Target, rice small ribosomal subunit protein uS15c: MKKKGGRKIFGFMVKEEKEENWGSVEFQVFSFTNKIRRLASHLELHKKDFSSERGLRRLLGKRQRLLAYLAKKNRVRYKKLISQLDIRER

Starting design, a 90-residue minibinder with three helices: SPEVAAAEQVLIAKLREVLELHVVMKALDIDDEEAEALWNELTRLDNEYSEVTKEEGAEEKEVATLNKMIDTADRLIAAYERALEEADNQ

Modelled complex:
Amino acid sequence: MKKKGGRKIFGFMVKEEKEENWGSVEFQVFSFTNKIRRLASHLELHKKDFSSERGLRRLLGKRQRLLAYLAKKNRVRYKKLISQLDIRER
Amino acid sequence: SPEVAAAEQVLIAKLREVLELHVVMKALDIDDEEAEALWNELTRLDNEYSEVTKEEGAEEKEVATLNKMIDTADRLIAAYERALEEADNQ
């Protein structure tokens, strides 16, 4: 029933991606994990650095969002990534 | 049209890669002027394709525009990958 309307491919795909779930997850997750580890170690020595604490919370939130995206898009990639994170966080 | 459908499928696959990389760039807060220009060119071509698809019998124009979009998407992927690699080295 959708006839005589022009067909947009890129604009439609862009609209679908603007809400959340953007981009490659694994690289972002490892990068965030490294930043998270450094910031957590810093906060052990500087427990009242509230600016760094806010930064840590923001990074944790970004990582959580990327993990949710990967779990939804590709379970093989997600499970592999989770296994890799579990090893590094031990 | 088989030819148009085949070109659309190639484009869609390229655009999925573009969008994933775009989200990675946004998550890392990376700006790139070349990538921005290529993104805008994809938008312009998407509008051109939309106009062409309103015409009956315009199959040759449809394929030509799709091929331009595929080329632009490949260039954008390369620009994003270059900009991502640059930011990751900092």
């Amino acid at each position: 029933m959708k006839k005589k309307g022009g067909r947009k491919i890129f604009g439609f795909m862009v609209k679908e991606e603007k809400e959340e779930n953007w981009g490659s997850v694994e690289f972002q997750v490892f990068s965030f994990t490294n930043k998270i580890r450094r910031l957590a170690s810093h906060l052990e020595l500087h427990k009242k650095d509230f600016s760094s604490e806010r930064g840590l919370r923001r990074l944790l939130g970004k990582r959580q969002r990327l993990l949710a995206y990967l779990a939804k898009k590709n379970r093989v990639r997600y499970k592999k990534l989770i296994s890799q994170l579990d090893i590094r966080e031990r | 049209s088989p030819e148009v459908a085949a070109a659309e499928q190639v484009l869609i696959a390229k655009l999925r890669e573009v969008l994933e990389l775009h989200v990675v760039m946004k998550a890392l807060d990376i700006d790139d002027e070349e990538a921005e220009a290529l993104w805008n060119e994809l938008t312009r071509l998407d509008n051109e394709y939309s106009e062409v698809t309103k015409e009956e019998g315009a199959e040759e124009k449809e394929v030509a525009t799709l091929n331009k979009m595929i080329d632009t998407a490949d260039r954008l992927i390369a620009a994003y990958e270059r900009a991502l690699e640059e930011a990751d080295n900092q």

In the starting model, binder helices 1 and 2 gripped the target from G6 to V14, where a basic loop leads into hydrophobic helical residues. Binder L11, L15, L19, W39 and L42 covered the nonpolar side chains, while binder D46 hydrogen-bonded to the backbone of target I9, F10 and G11. Farther along helix 1, the binder met the target around S24 and Q28. All structures and binding effects here are computed predictions, not measurements.

## Trial 1: positions 16 and 28

Changing R to N at position 16 and L to A at position 28, both in helix 1, was predicted to be beneficial. Position 16 only grazed target M13 before and after. L28 had brushed target F27, Q28 and F32, whereas A28 rested against target R65 in a shifted pose. Binder E20 now lay against target Q28 and F32 and formed a salt bridge with target K35. The smaller side chain may have allowed this repositioning. Both mutations entered the baseline.

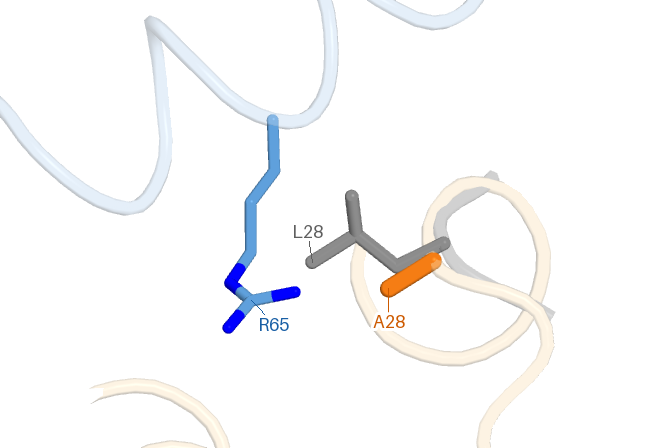
L to A at position 28 near target R65, with the old side chain gray, the new one orange and target residues blue. The close-ups each come from a single predicted structure, whose polar contacts are dashed; the text follows the consensus of the predictions, so the two can differ.

## Trial 2: positions 20 and 28

With E to R at position 20 and A to F at position 28, predicted affinity decreased sharply. R20 kept none of the glutamate's contacts, plausibly because target K35 disfavored another positive charge. F28 met target K62 instead of R65, and binder L21 and V24 lost their hold on that lysine.

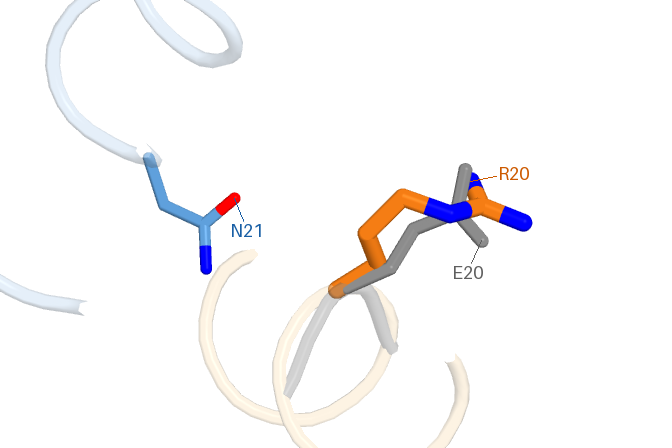
E to R at position 20, with target N21.

## Trial 3: positions 8 and 15

E to S at position 8 with L to Y at position 15 was predicted to be neutral. S8 replaced a salt bridge to target R7 with a hydrogen bond and no longer touched target I9. The larger Y15 reached I9 while still covering target F10 and M13. Loss and gain may have cancelled, and the baseline stayed.

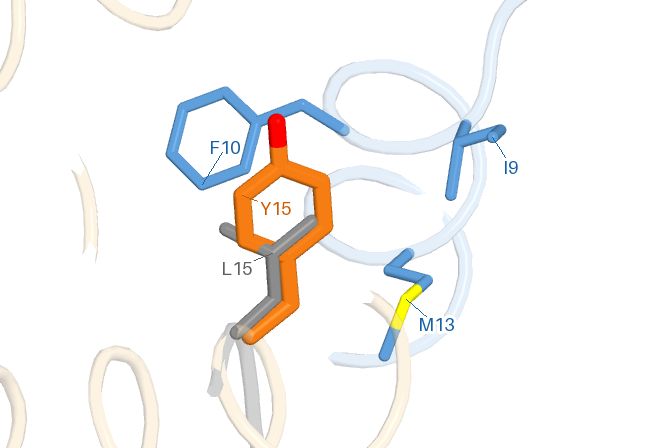
L to Y at position 15, beside target I9, F10 and M13.

## Trial 4: positions 49 and 87

The variant with Y to F at position 49 and A to R at position 87 was inferior by the score. F49, in helix 2, still lay against target R7 and I9, although binder E8 and T53 lost their packing on R7. In helix 3, R87 brought a positive charge close to target R65, a likely source of repulsion.

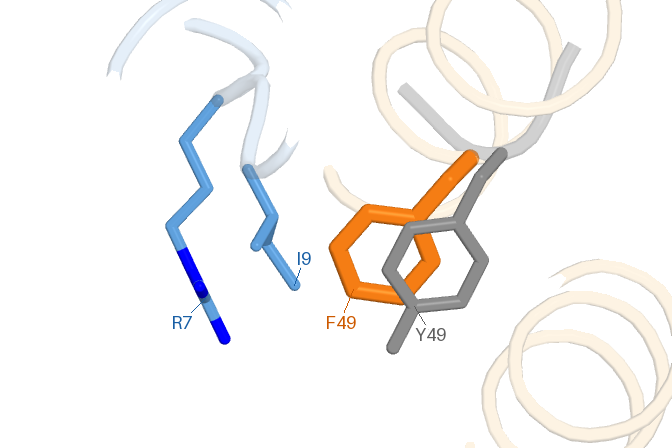
Y to F at position 49, beside target R7 and I9.

## Trial 5: positions 81 and 88

Mutating E to L at position 81 and D to P at position 88 was predicted to be strongly deleterious. These helix 3 acids had formed salt bridges with target K62 and R65, respectively. Neither replacement could supply that charge, and proline tends to disrupt helices. The variant could not be placed reliably on the target.

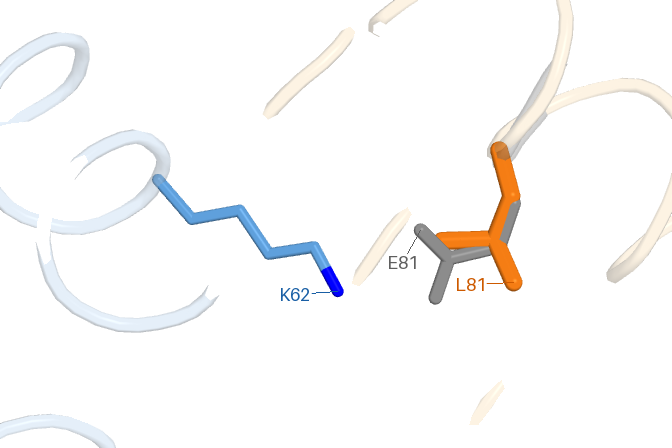
E to L at position 81, overlaid on the baseline pose near target K62.

## Trial 6: positions 24 and 53

V to W at position 24 and T to D at position 53 gave a design expected to be a much weaker binder. V24 had nestled among target F32, K62, R65 and L66. Tryptophan, perhaps too bulky there, met target F30 and Q84 in a displaced pose. D53 lost the threonine's hydrogen bond to the backbone of target R7.

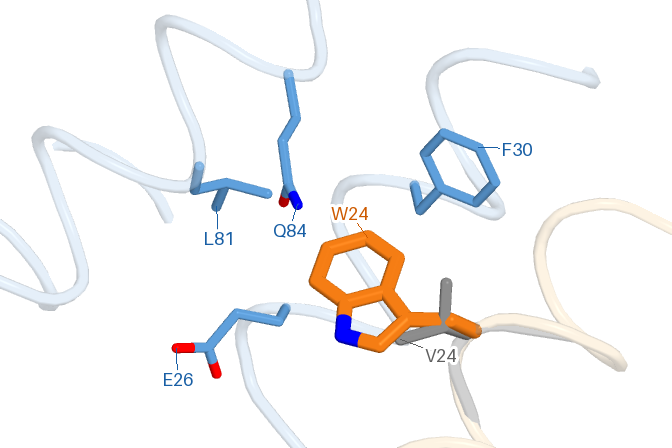
V to W at position 24, with target E26, F30, L81 and Q84.

## Trial 7: positions 16 and 87

Predicted affinity fell steeply with N to T at position 16 and A to Y at position 87. Position 16 remained marginal to target M13. Y87 leaned on target R65, while binder A28 lost its contact with that arginine. These modest changes do not readily explain so large a drop.

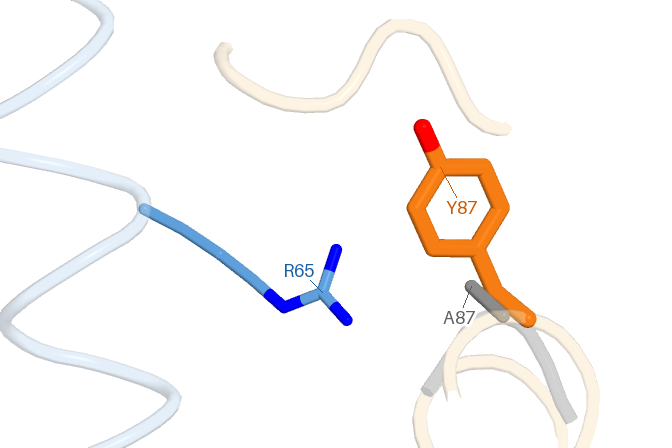
A to Y at position 87, beside target R65.

## Trial 8: positions 12 and 42

I to V at position 12 and L to S at position 42 left predicted affinity about unchanged. V12 still touched target M13, and S42 still touched target F10, suggesting that neither site needed its larger side chain. The baseline was retained.

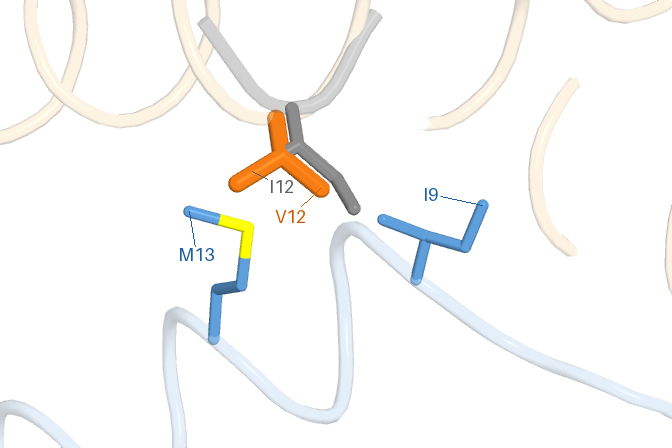
I to V at position 12, near target I9 and M13.

## Trial 9: positions 21 and 47

Replacing L with R at position 21 and N with S at position 47 was predicted to be deleterious. R21 kept the leucine's contact with target K62 but placed like charges together. The shorter S47 lost a hydrogen bond to target K8. Either could have contributed.

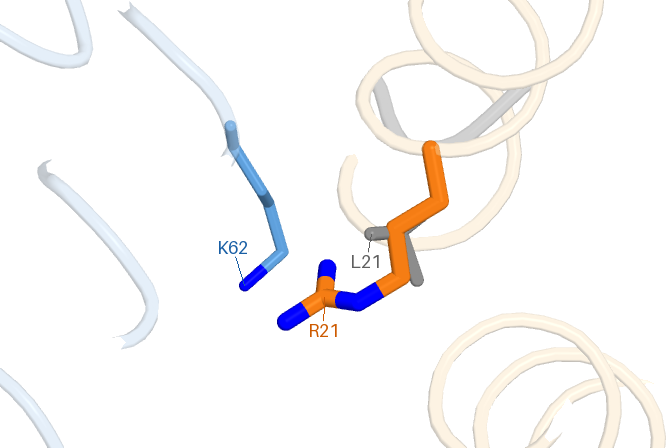
L to R at position 21, beside target K62.

## Trial 10: positions 81 and 87

E to I at position 81 with A to R at position 87 was far inferior by the score. No dependable pose emerged. Removing the partner of target K62 and adding a positive charge near target R65 probably made helix 3 a poor match for this basic surface.

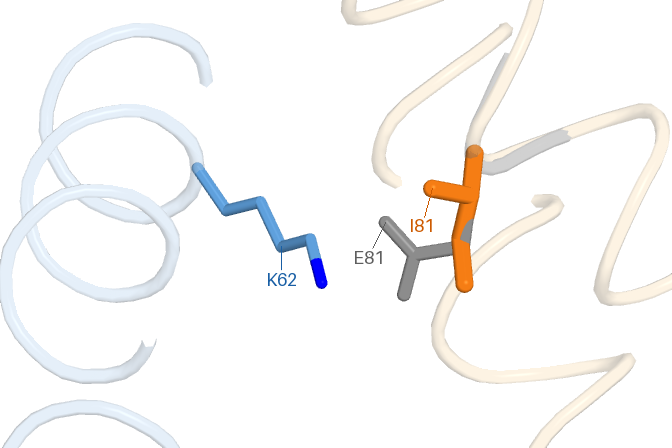
E to I at position 81, overlaid on the baseline pose near target K62.

## Trial 11: positions 85 and 87

With E to R at position 85 and A to E at position 87, the design was expected to bind more weakly. R85 gave up a salt bridge to target R58, and E87, despite its complementary charge, only skimmed target R65. Target K62 also switched salt-bridge partners, from binder E81 to binder E17.

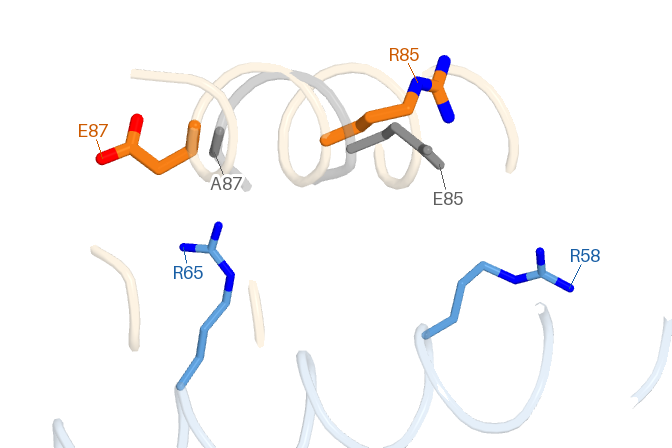
E to R at position 85 and A to E at position 87, with target R58 and R65.

## Trial 12: positions 8 and 46

E to D at position 8 and D to E at position 46 decreased predicted affinity. D8 kept the salt bridge to target R7 but stopped packing against it and target I9. E46 still hydrogen-bonded to the backbone of target F10 and G11, but no longer to I9. With both charges conserved, side-chain length appeared to matter.

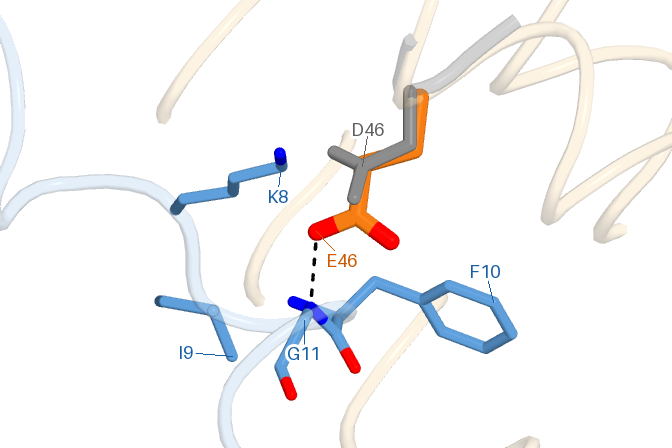
D to E at position 46, beside target K8, I9, F10 and G11.

## Trial 13: positions 20 and 81

Combining E to A at position 20 with E to K at position 81 was predicted to be highly deleterious. The salt bridges to target K35 and K62 disappeared, and neither new residue found a stable partner. The pose moved, taking binder V24 away from target F32 and K62. Both acids may have helped anchor the baseline.

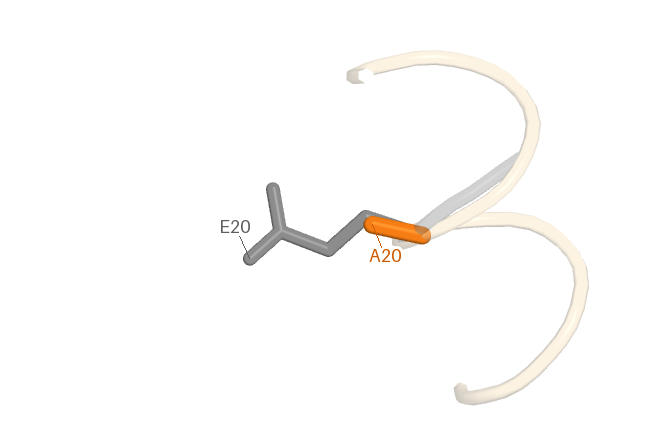
E to A at position 20, with no target residue near enough to show.

## Trial 14: positions 28 and 82

A to L at position 28 with R to K at position 82 was inferior by the score. Position 82 had no lasting target contact either way. The restored L28 lost the alanine's contact with target R65, and the pose shifted, undoing the contacts binder E20 had gained in trial 1. This suggested that alanine had driven that earlier improvement.

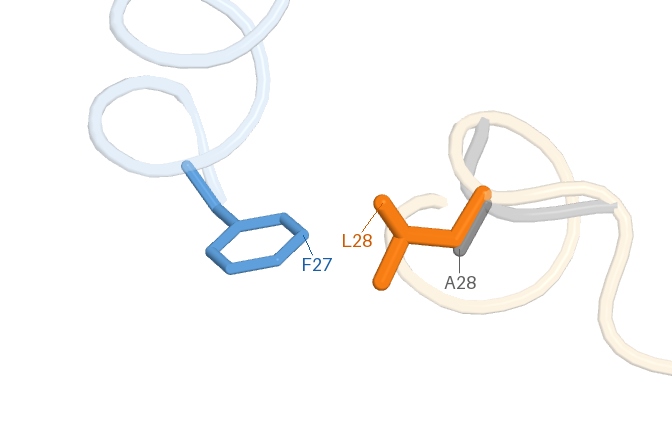
A to L at position 28, with target F27.

## Trial 15: positions 20 and 42

E to Y at position 20 and L to A at position 42 increased predicted affinity greatly. Y20 gave up the salt bridge to target K35 but packed against target F32, K62 and L66 and hydrogen-bonded to the K62 backbone. Binder E17 paired with K62, and binder V23 gained target V25 and L66. A42 still touched target F10.

Tyrosine's ring and hydroxyl suited a hydrophobic patch with an available backbone partner. Since shrinking position 42 had been tolerated in trial 8, Y20 was the likelier cause, though it was never tested alone. Both mutations joined the baseline.

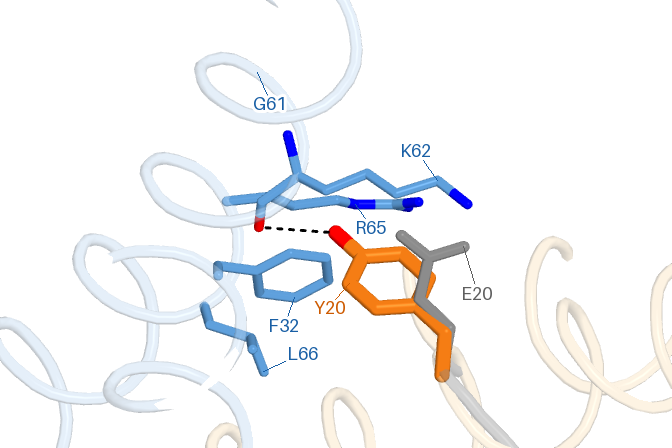
E to Y at position 20, among target F32, G61, K62, R65 and L66.

## Trial 16: positions 21 and 49

L to M at position 21 with Y to N at position 49 was predicted to be deleterious. Position 21 only grazed target R65 in either form. N49 scarcely reached target R7 and I9, which the tyrosine had covered, and binder T53 lost its hydrogen bond to the R7 backbone. The ring may have helped hold this loop in place.

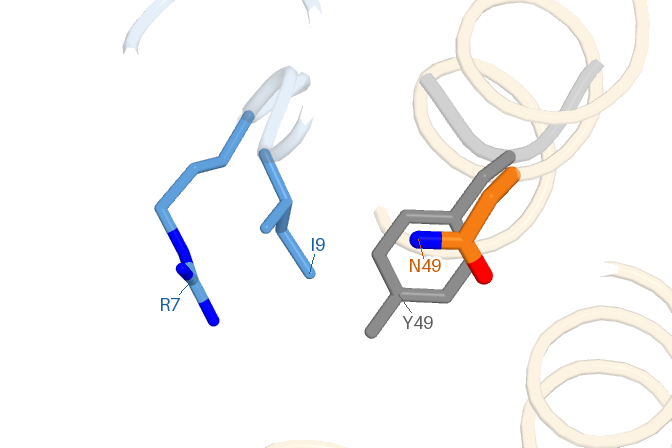
Y to N at position 49, near target R7 and I9.

## What the predictions favor

The best design came from trial 15 and carried N16, Y20, A28 and A42. It was far superior to the start by the score, with a confidently modelled interface.

Final design: SPEVAAAEQVLIAKLNEVLYLHVVMKAADIDDEEAEALWNEATRLDNEYSEVTKEEGAEEKEVATLNKMIDTADRLIAAYERALEEADNQ

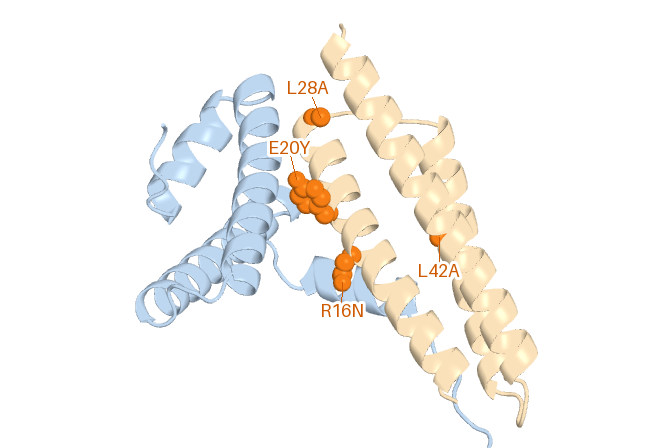
The final complex, with the target pale blue, the binder pale orange and mutated side chains as orange spheres.

Against the target's G6 to V14 stretch, the predictions favor hydrophobic cover from binder L11, L15, L19 and W39, an aromatic ring at position 49, and polar partners of the right length at E8, D46, N47 and T53. Binder positions 12 and 42 can be small.

Against target F32, L66 and Y69, they favor tyrosine at binder position 20, compact valines at 23 and 24, and alanine at 28. Nearby target K62 and R65 call for acids, supplied by binder E17 and E81. The changes to avoid, all judged from paired mutations, are removing helix 3's acids, adding bulk at binder positions 24, 28 or 87, and placing positive charges beside the target's lysines and arginines.